# Designing a minibinder for TsaE

The target is tRNA threonylcarbamoyladenosine biosynthesis protein TsaE from Lentisphaerota.

Target sequence: MNIDRKLLSHSESETEAFAETLAKELPRGRVLTLDGDLGAGKTVFSRGFARGLGITEPVSSPTYTIIQEYPLPGGGMLYHLDLYRIACSASALAFGVDEFLDDPDSLALIEWPERIADIIPGDAIQVRIRHISDMEREISVTGNC

Starting binder: GDEEFEALRARVERLLDNPNDIEKVRAMIAELERVLREHPHSPHVKHVRVFLVQVEWALDDMQ

Structure prediction before any mutation:
């Protein structure tokens, strides 16, 4: 699937709505990478994305958690990965990160994807959030074909 | 099985929420290592490996 979308967002509500719409369109078995500076809106995006999947519990990334799992309505999982503490792909492969990314019944949302850049699937959907101005963020979504 | 794994997951989550007892952290590492050793074909193995890394990070921060 090939995706190329952009939004100039002026509020958290717009960011959440964009993420919610994207989540409703994605088939299972996909990996999404979420890239953005601290404070760019990654948490706001993740919240909207989870809502689009029907997840009602808060999405969080506790200090030591690598993978948070959220059961999806109708079966399968959302795996929310925070790779901040991961040094390299070899460390992630040692605990089997590939098994989470290869799950055909699930979706994976990955923060700090550069920590494992060489094992991110080539068809991963790339979400980037850029600070444009005090009130504006650019959210871009691109998928490989 | 699944009930035992969910109990283990809950214990790991509580430990990591406020890791303030280094002996409990070390005991959890030993338990997770034992689970991997004794149940290498469990469908939960990938999750237990993740738990082990997370608890080891907490131990590293306490030292």
């Amino acid at each position: 699937m090939n995706i190329d979308r952009k939004l100039l967002s002026h509020s958290e509500s717009e960011t959440e709505a964009f993420a919610e719409t994207l989540a409703k369109e994605l088939p299972r078995g996909r990996v999404l990478t979420l890239d953005g500076d601290l404070g760019a809106g990654k948490t706001v995006f993740s919240r909207g994305f989870a809502r689009g999947l029907g997840i009602t519990e808060p999405v969080s990334s506790p200090t030591y958690t690598i993978i948070q799992e959220y059961p999806l309505p109708g079966g399968g999982m959302l795996y929310h990965l925070d790779l901040y503490r991961i040094a390299c792909s070899a460390s992630a492969l040692a605990f089997g990160v590939d098994e989470f990314l290869d799950d055909p019944d699930s979706l994976a949302l990955i923060e700090w994807p550069e920590r494992i850049a060489d094992i991110i699937p080539g068809d991963a959907i790339q979400v980037r959030i850029r600070h444009i101005s005090d009130m504006e963020r650019e959210i871009s979504v691109t998928g490989n074909c | 099985g699944d009930e035992e794994f969910e109990a283990l997951r809950a214990r790991v989550e509580r430990l990591l929420d406020n890791p303030n007892d280094i002996e409990k952290v070390r005991a959890m590492i030993a338990e997770l290592e034992r689970v991997l050793r004794e149940h290498p074909h469990s469908p939960h193995v990938k999750h237990v490996r993740v738990f082990l890394v997370q608890v080891e990070w907490a131990l590293d921060d306490m030292q």

Every structure and outcome here comes from computation, with no affinity measured in an experiment.

## Helix 3 and the target's aromatic residues

Q: What does K46E/Q54E, in the binder's helix 3, do to the starting design?

A: Predicted affinity is much lower. Originally, K46 lies against target E99 and F100, while Q54 rests on target Y64, T65 and I66 and hydrogen-bonds to the I66 backbone. The candidate cannot be placed reliably. E46 may repel target E99, but the two changes cannot be judged separately here.

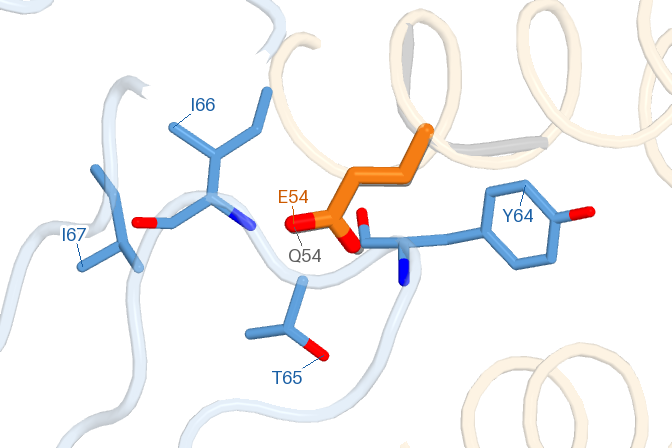
Q54E is overlaid on the earlier pose beside target Y64, T65, I66 and I67, with the old side chain gray, the new one orange and target residues blue. Only one of the repeated predictions is pictured each time, with dashes for its possible hydrogen bonds; only those that persist from model to model count as bonds in the text.

Q: How does K46N/V50T/D61E fare?

A: Its predicted affinity is far lower, and its binding position is uncertain. Binder V50 normally sits among target I66, I67, F95 and F100, while D61 hydrogen-bonds to target Y64 and pairs with R85. Threonine's hydroxyl may suit that oily patch poorly, though the other changes could also contribute.

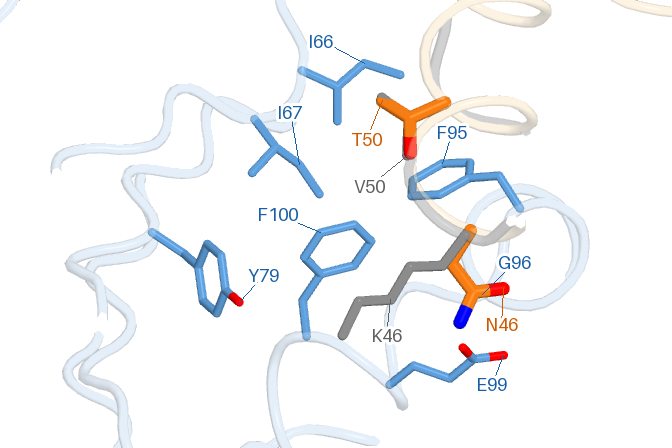
V50T and K46N are overlaid on the earlier pose near target I66, I67, F95, E99 and F100.

Q: What happens with K46N/Q54R/A58S?

A: Predicted affinity is again much lower. These changes remove the positive charge beside target E99, replace the glutamine that bonds to the target backbone, and put a hydroxyl where A58 touches target Y64. Without a dependable model, the cause stays open.

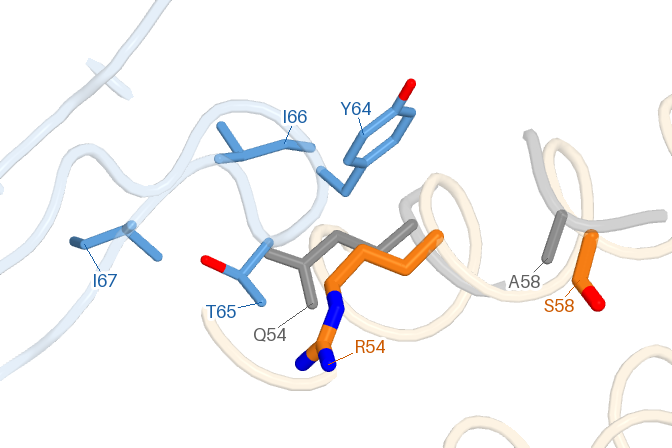
Q54R and A58S appear with target Y64, T65, I66 and I67.

## Around target Y64 and F95

Q: What does L16K do in helix 1?

A: It lowers predicted affinity. Binder L16 leans on the ring of target Y64, and the lysine's position is unresolved. In this design, exchanging a branched hydrocarbon for a flexible, charged chain may loosen that packing.

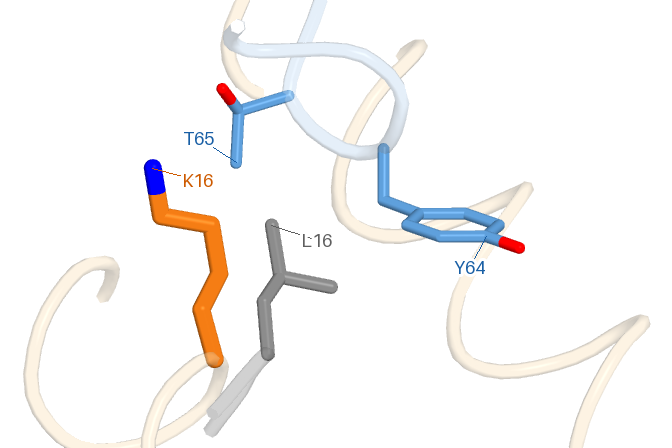
L16K is shown beside target Y64 and T65.

Q: How does P19V/R49M/V53L compare with the running best?

A: Predicted affinity is lower. Beforehand, the binder's loop residue P19 touches target Y64, R49 meets target F95 and forms a salt bridge with E99, and V53 contacts target I66 and F95. Methionine cannot make that salt bridge, but no trustworthy structure shows which change matters.

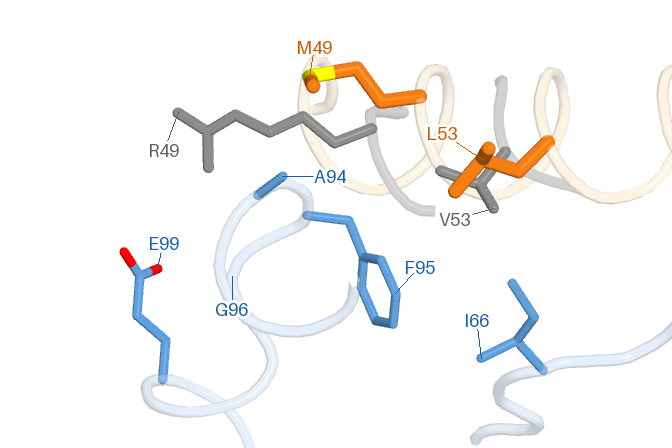
V53L and R49M appear near target I66, F95 and E99.

Q: And R49T alone?

A: This candidate also has lower predicted affinity. Its contacts are uncertain, but threonine lacks both arginine's reach across target F95 and its charge for target E99. Both features may be useful here.

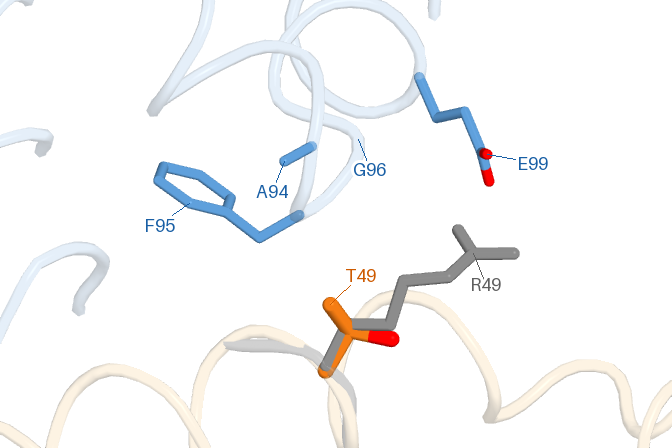
R49T is overlaid on the earlier pose beside target A94, F95, G96 and E99.

Q: What does A58S do by itself?

A: Predicted affinity comes out lower, with no reliable placement. Serine adds only a hydroxyl to the alanine that touches target Y64, which suggests that this helix 3 position prefers a nonpolar side chain.

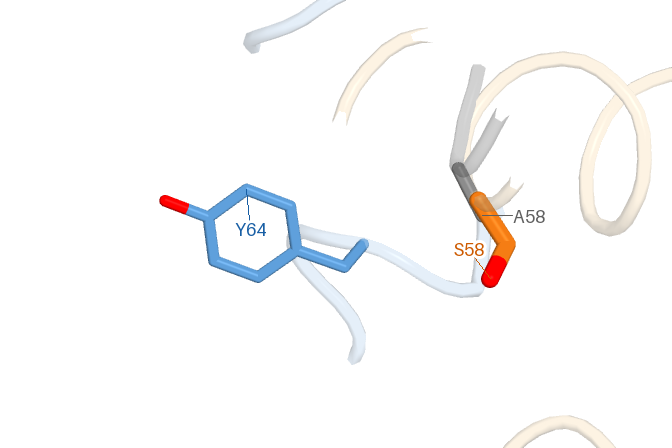
A58S is shown next to target Y64.

## Along helix 3 and toward target E69

Q: What is the effect of Q54F?

A: Predicted affinity is far lower. Phenylalanine cannot reproduce glutamine's hydrogen bond to the backbone of target I66, and its ring may crowd that loop. Both explanations are inferences, since the new complex is poorly defined.

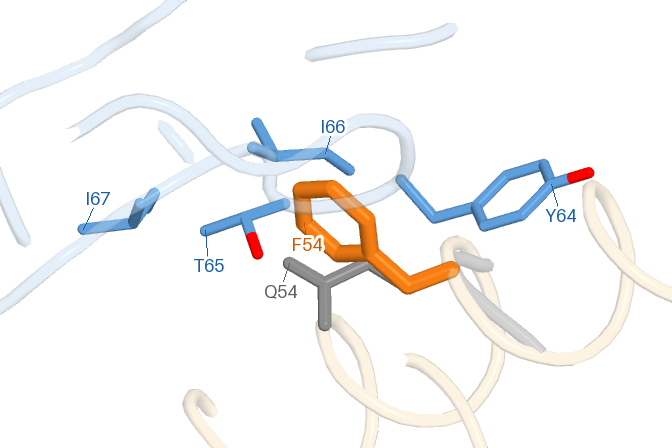
Q54F is overlaid on the earlier pose beside target Y64, T65, I66 and I67.

Q: How does R49H/V50G/W57I fare?

A: It has much lower predicted affinity and no dependable binding geometry. Binder W57 originally spans target Y64, I66, R85 and I86, a surface isoleucine is unlikely to cover. Glycine also removes V50's side chain and can destabilize a helix, while histidine is a poor substitute in R49's salt bridge. Any of these could contribute.

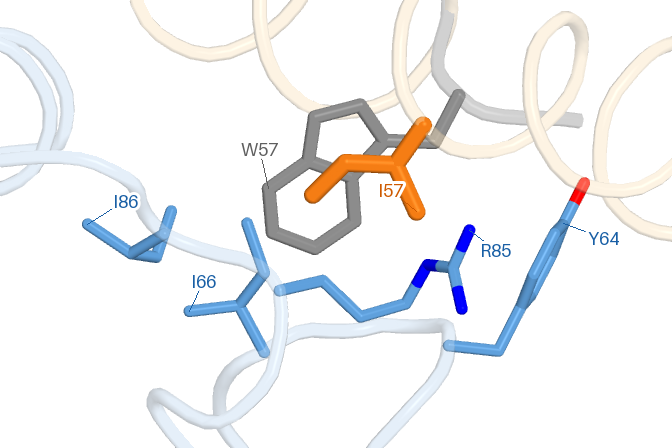
W57I appears among target Y64, I66, R85 and I86.

Q: What about R9V, in helix 1?

A: Predicted affinity is lower. Binder R9 forms a salt bridge with target E69, which valine cannot supply. The new arrangement is uncertain, but the starting design seems to benefit from a polar partner for that carboxylate.

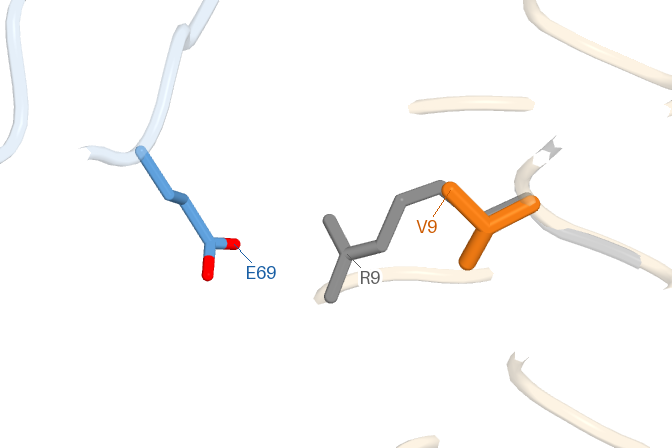
R9V is overlaid on the earlier pose near target E69.

Q: What follows from H47E/V50L/D61Y?

A: Predicted affinity is much lower, and the complex is unresolved. Binder H47 hydrogen-bonds to target E69 and touches F100, so glutamate there may bring like charges together. Leucine also needs more room than V50, and tyrosine gives up D61's salt bridge to target R85. Their separate costs are unknown.

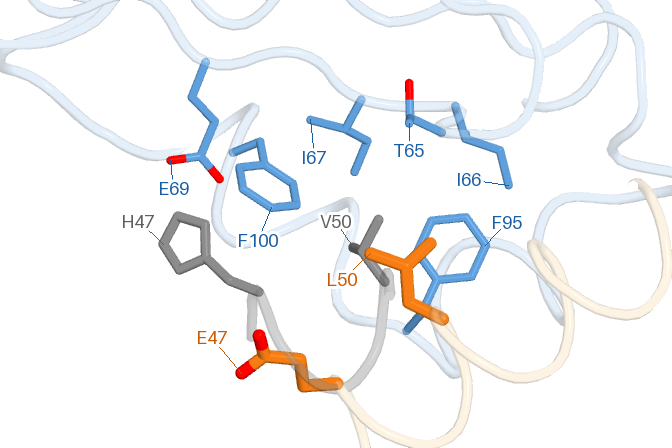
V50L and H47E appear with target I66, I67, E69, F95 and F100.

Q: How does V53Y compare?

A: Predicted affinity is about the same, and the starting design remains the running best. Tyrosine keeps valine's contacts with target I66 and F95 and reaches I86 as well. However, binder V50 loses target I66 and binder W57 loses target I86, so gain and losses may cancel.

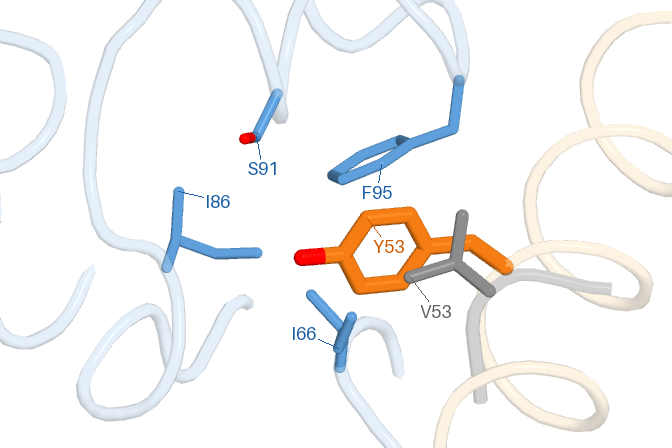
V53Y is shown among target I66, I86, S91 and F95.

Q: What does Q54W/A58L do?

A: It makes predicted affinity far lower. Both original residues touch target Y64, and enlarging them together may overcrowd the loop or disrupt the hydrogen bond to target I66. The model is too uncertain to confirm either idea.

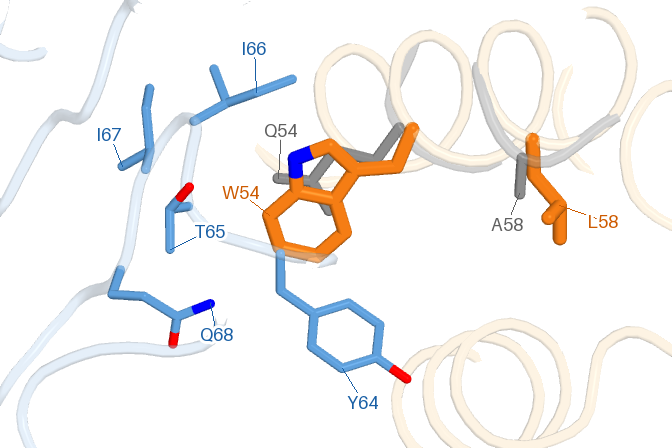
Q54W and A58L appear beside target Y64, T65, I66, I67 and Q68.

## Beside target F100

Q: What happens with K46Y?

A: Predicted affinity is lower. Lysine offers a hydrocarbon stem to target F100 and a positive charge near target E99. Tyrosine's contacts cannot be established, but losing that charge beside an acidic surface is a plausible cost.

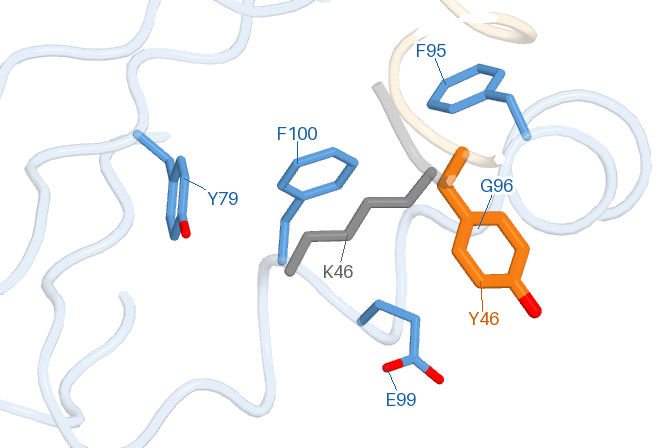
K46Y is shown near target Y79, F95, E99 and F100.

Q: What happens with H47M?

A: Predicted affinity is much higher, and this candidate becomes the running best. Histidine's hydrogen bond to target E69 disappears, and methionine settles against both E69 and F100. Its flexible, nonpolar chain may fit this spot well enough to outweigh the lost bond.

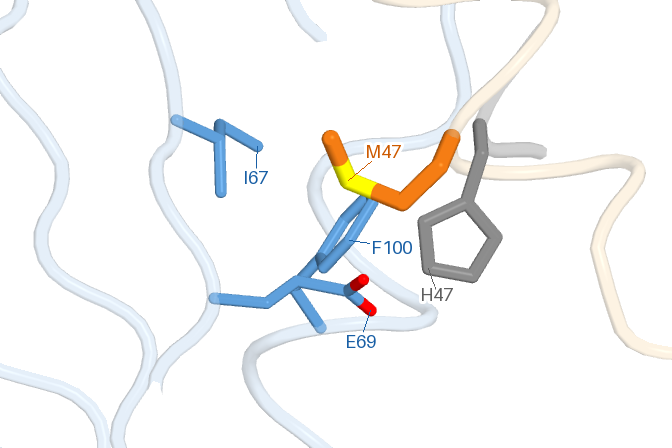
H47M appears with target I67, E69 and F100.

## The target's stretch from Y64 to E69

Q: With M47 in place, what does L16K/A58V do?

A: Predicted affinity is higher, so both changes are carried forward. Both positions still touch target Y64, and K16 adds a hydrogen bond to target T65. Valine may cover the ring more fully than alanine. Since L16K alone lowers predicted affinity in the starting design, either V58 compensates for it or lysine works differently alongside M47 and V58.

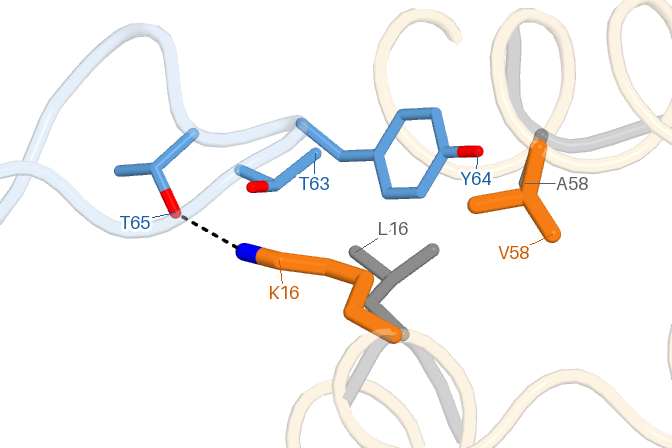
L16K and A58V are shown beside target T63, Y64 and T65.

Q: How does adding F5Y/D17A/Q54E fare?

A: Higher predicted affinity makes this the new running best. In helix 1, F5 has no lasting target contact, whereas Y5 hydrogen-bonds to target E69. Position 17 makes no steady contact before or after. E54 keeps glutamine's packing and its bond to the target I66 backbone, presumably accepting from the backbone NH.

Elsewhere, binder K46 gains a salt bridge to target D103 and binder M47 reaches target I67, while binder R9 loses its salt bridge to target E69. No single change can take the credit, but glutamate at 54 is evidently acceptable here, despite the earlier K46E/Q54E result.

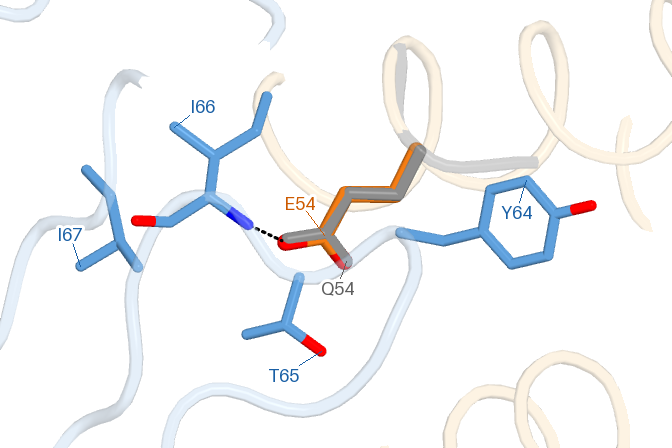
Q54E appears with target Y64, T65, I66 and I67.

Q: What does E54L do to this design?

A: Predicted affinity is much lower, and E54 stays. Leucine still touches target T65 and I66 but loses Y64 and the backbone hydrogen bond. Binder W57 and V58 also lose target Y64, and K16 loses its bond to target T65, although K46 gains contact with target Y79. The polar tip at 54 appears to hold its neighbors in position on the loop.

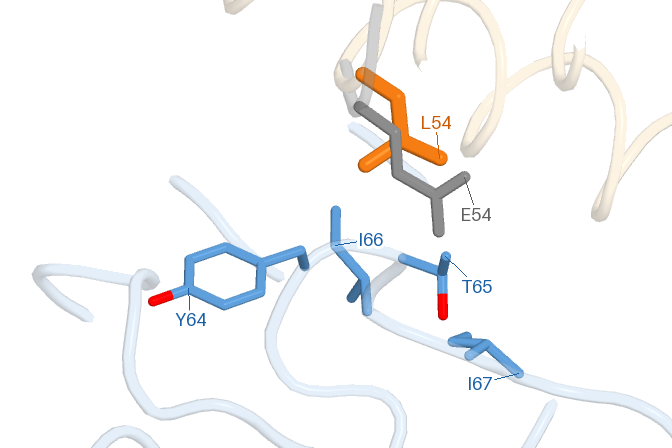
E54L is shown against target Y64, T65, I66 and I67.

Q: How does R9M/E54S compare?

A: Its predicted affinity is lower, so neither change is kept. Binder position 9 only grazes target E69 with either side chain. Serine hydrogen-bonds to the backbone of target Y64 instead of I66 and loses glutamate's packing along the loop. Its short reach is the likelier cause, though R9M is not tested separately.

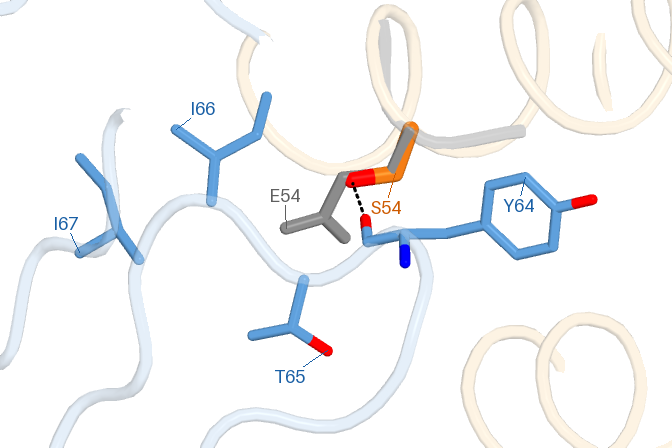
E54S appears beside target Y64, T65, I66 and I67.

## The whole interface

The overall best design carries F5Y/L16K/D17A/H47M/Q54E/A58V. Its predicted affinity is much higher than that of the start, and its interface is modelled with confidence.

Final binder: GDEEYEALRARVERLKANPNDIEKVRAMIAELERVLREHPHSPHVKMVRVFLVEVEWVLDDMQ

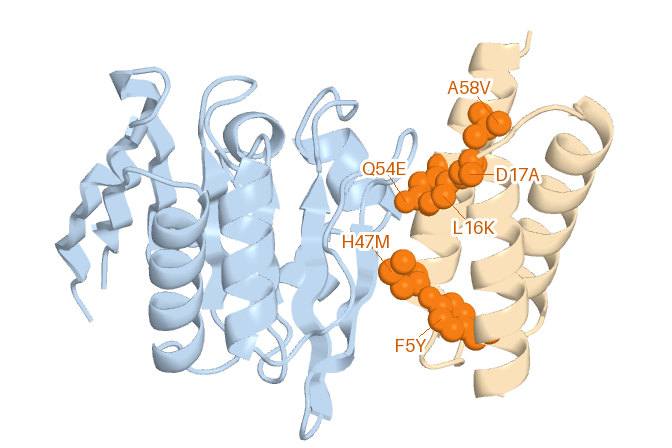
The final complex shows the target in pale blue and the binder in pale orange, with side chains that differ from the start as orange spheres.

The predictions favor a nonpolar face on helix 3, with binder M47, V50 and V53 covering target I66, I67, F95 and F100. Methionine at 47 is the only gain traced to a single change, and position 53 also tolerates tyrosine. Binder W57 and V58 extend this face onto target Y64.

At binder position 54, the models prefer a hydrogen-bond acceptor long enough to reach the target I66 backbone, either glutamine or glutamate. Around the rim, the favored design matches polar partners: binder Y5 with target E69, K16 with target T65, K46 with target D103, R49 with target E99, and D61 with target Y64 and R85.

The predictions argue against hydrophobic side chains at binder position 54, serine at 58, giving up the positive charges at 46 and 49, and removing R9 while it still pairs with target E69. Replacing V50, W57 or D61 also looks unfavorable, although that evidence comes only from combined changes.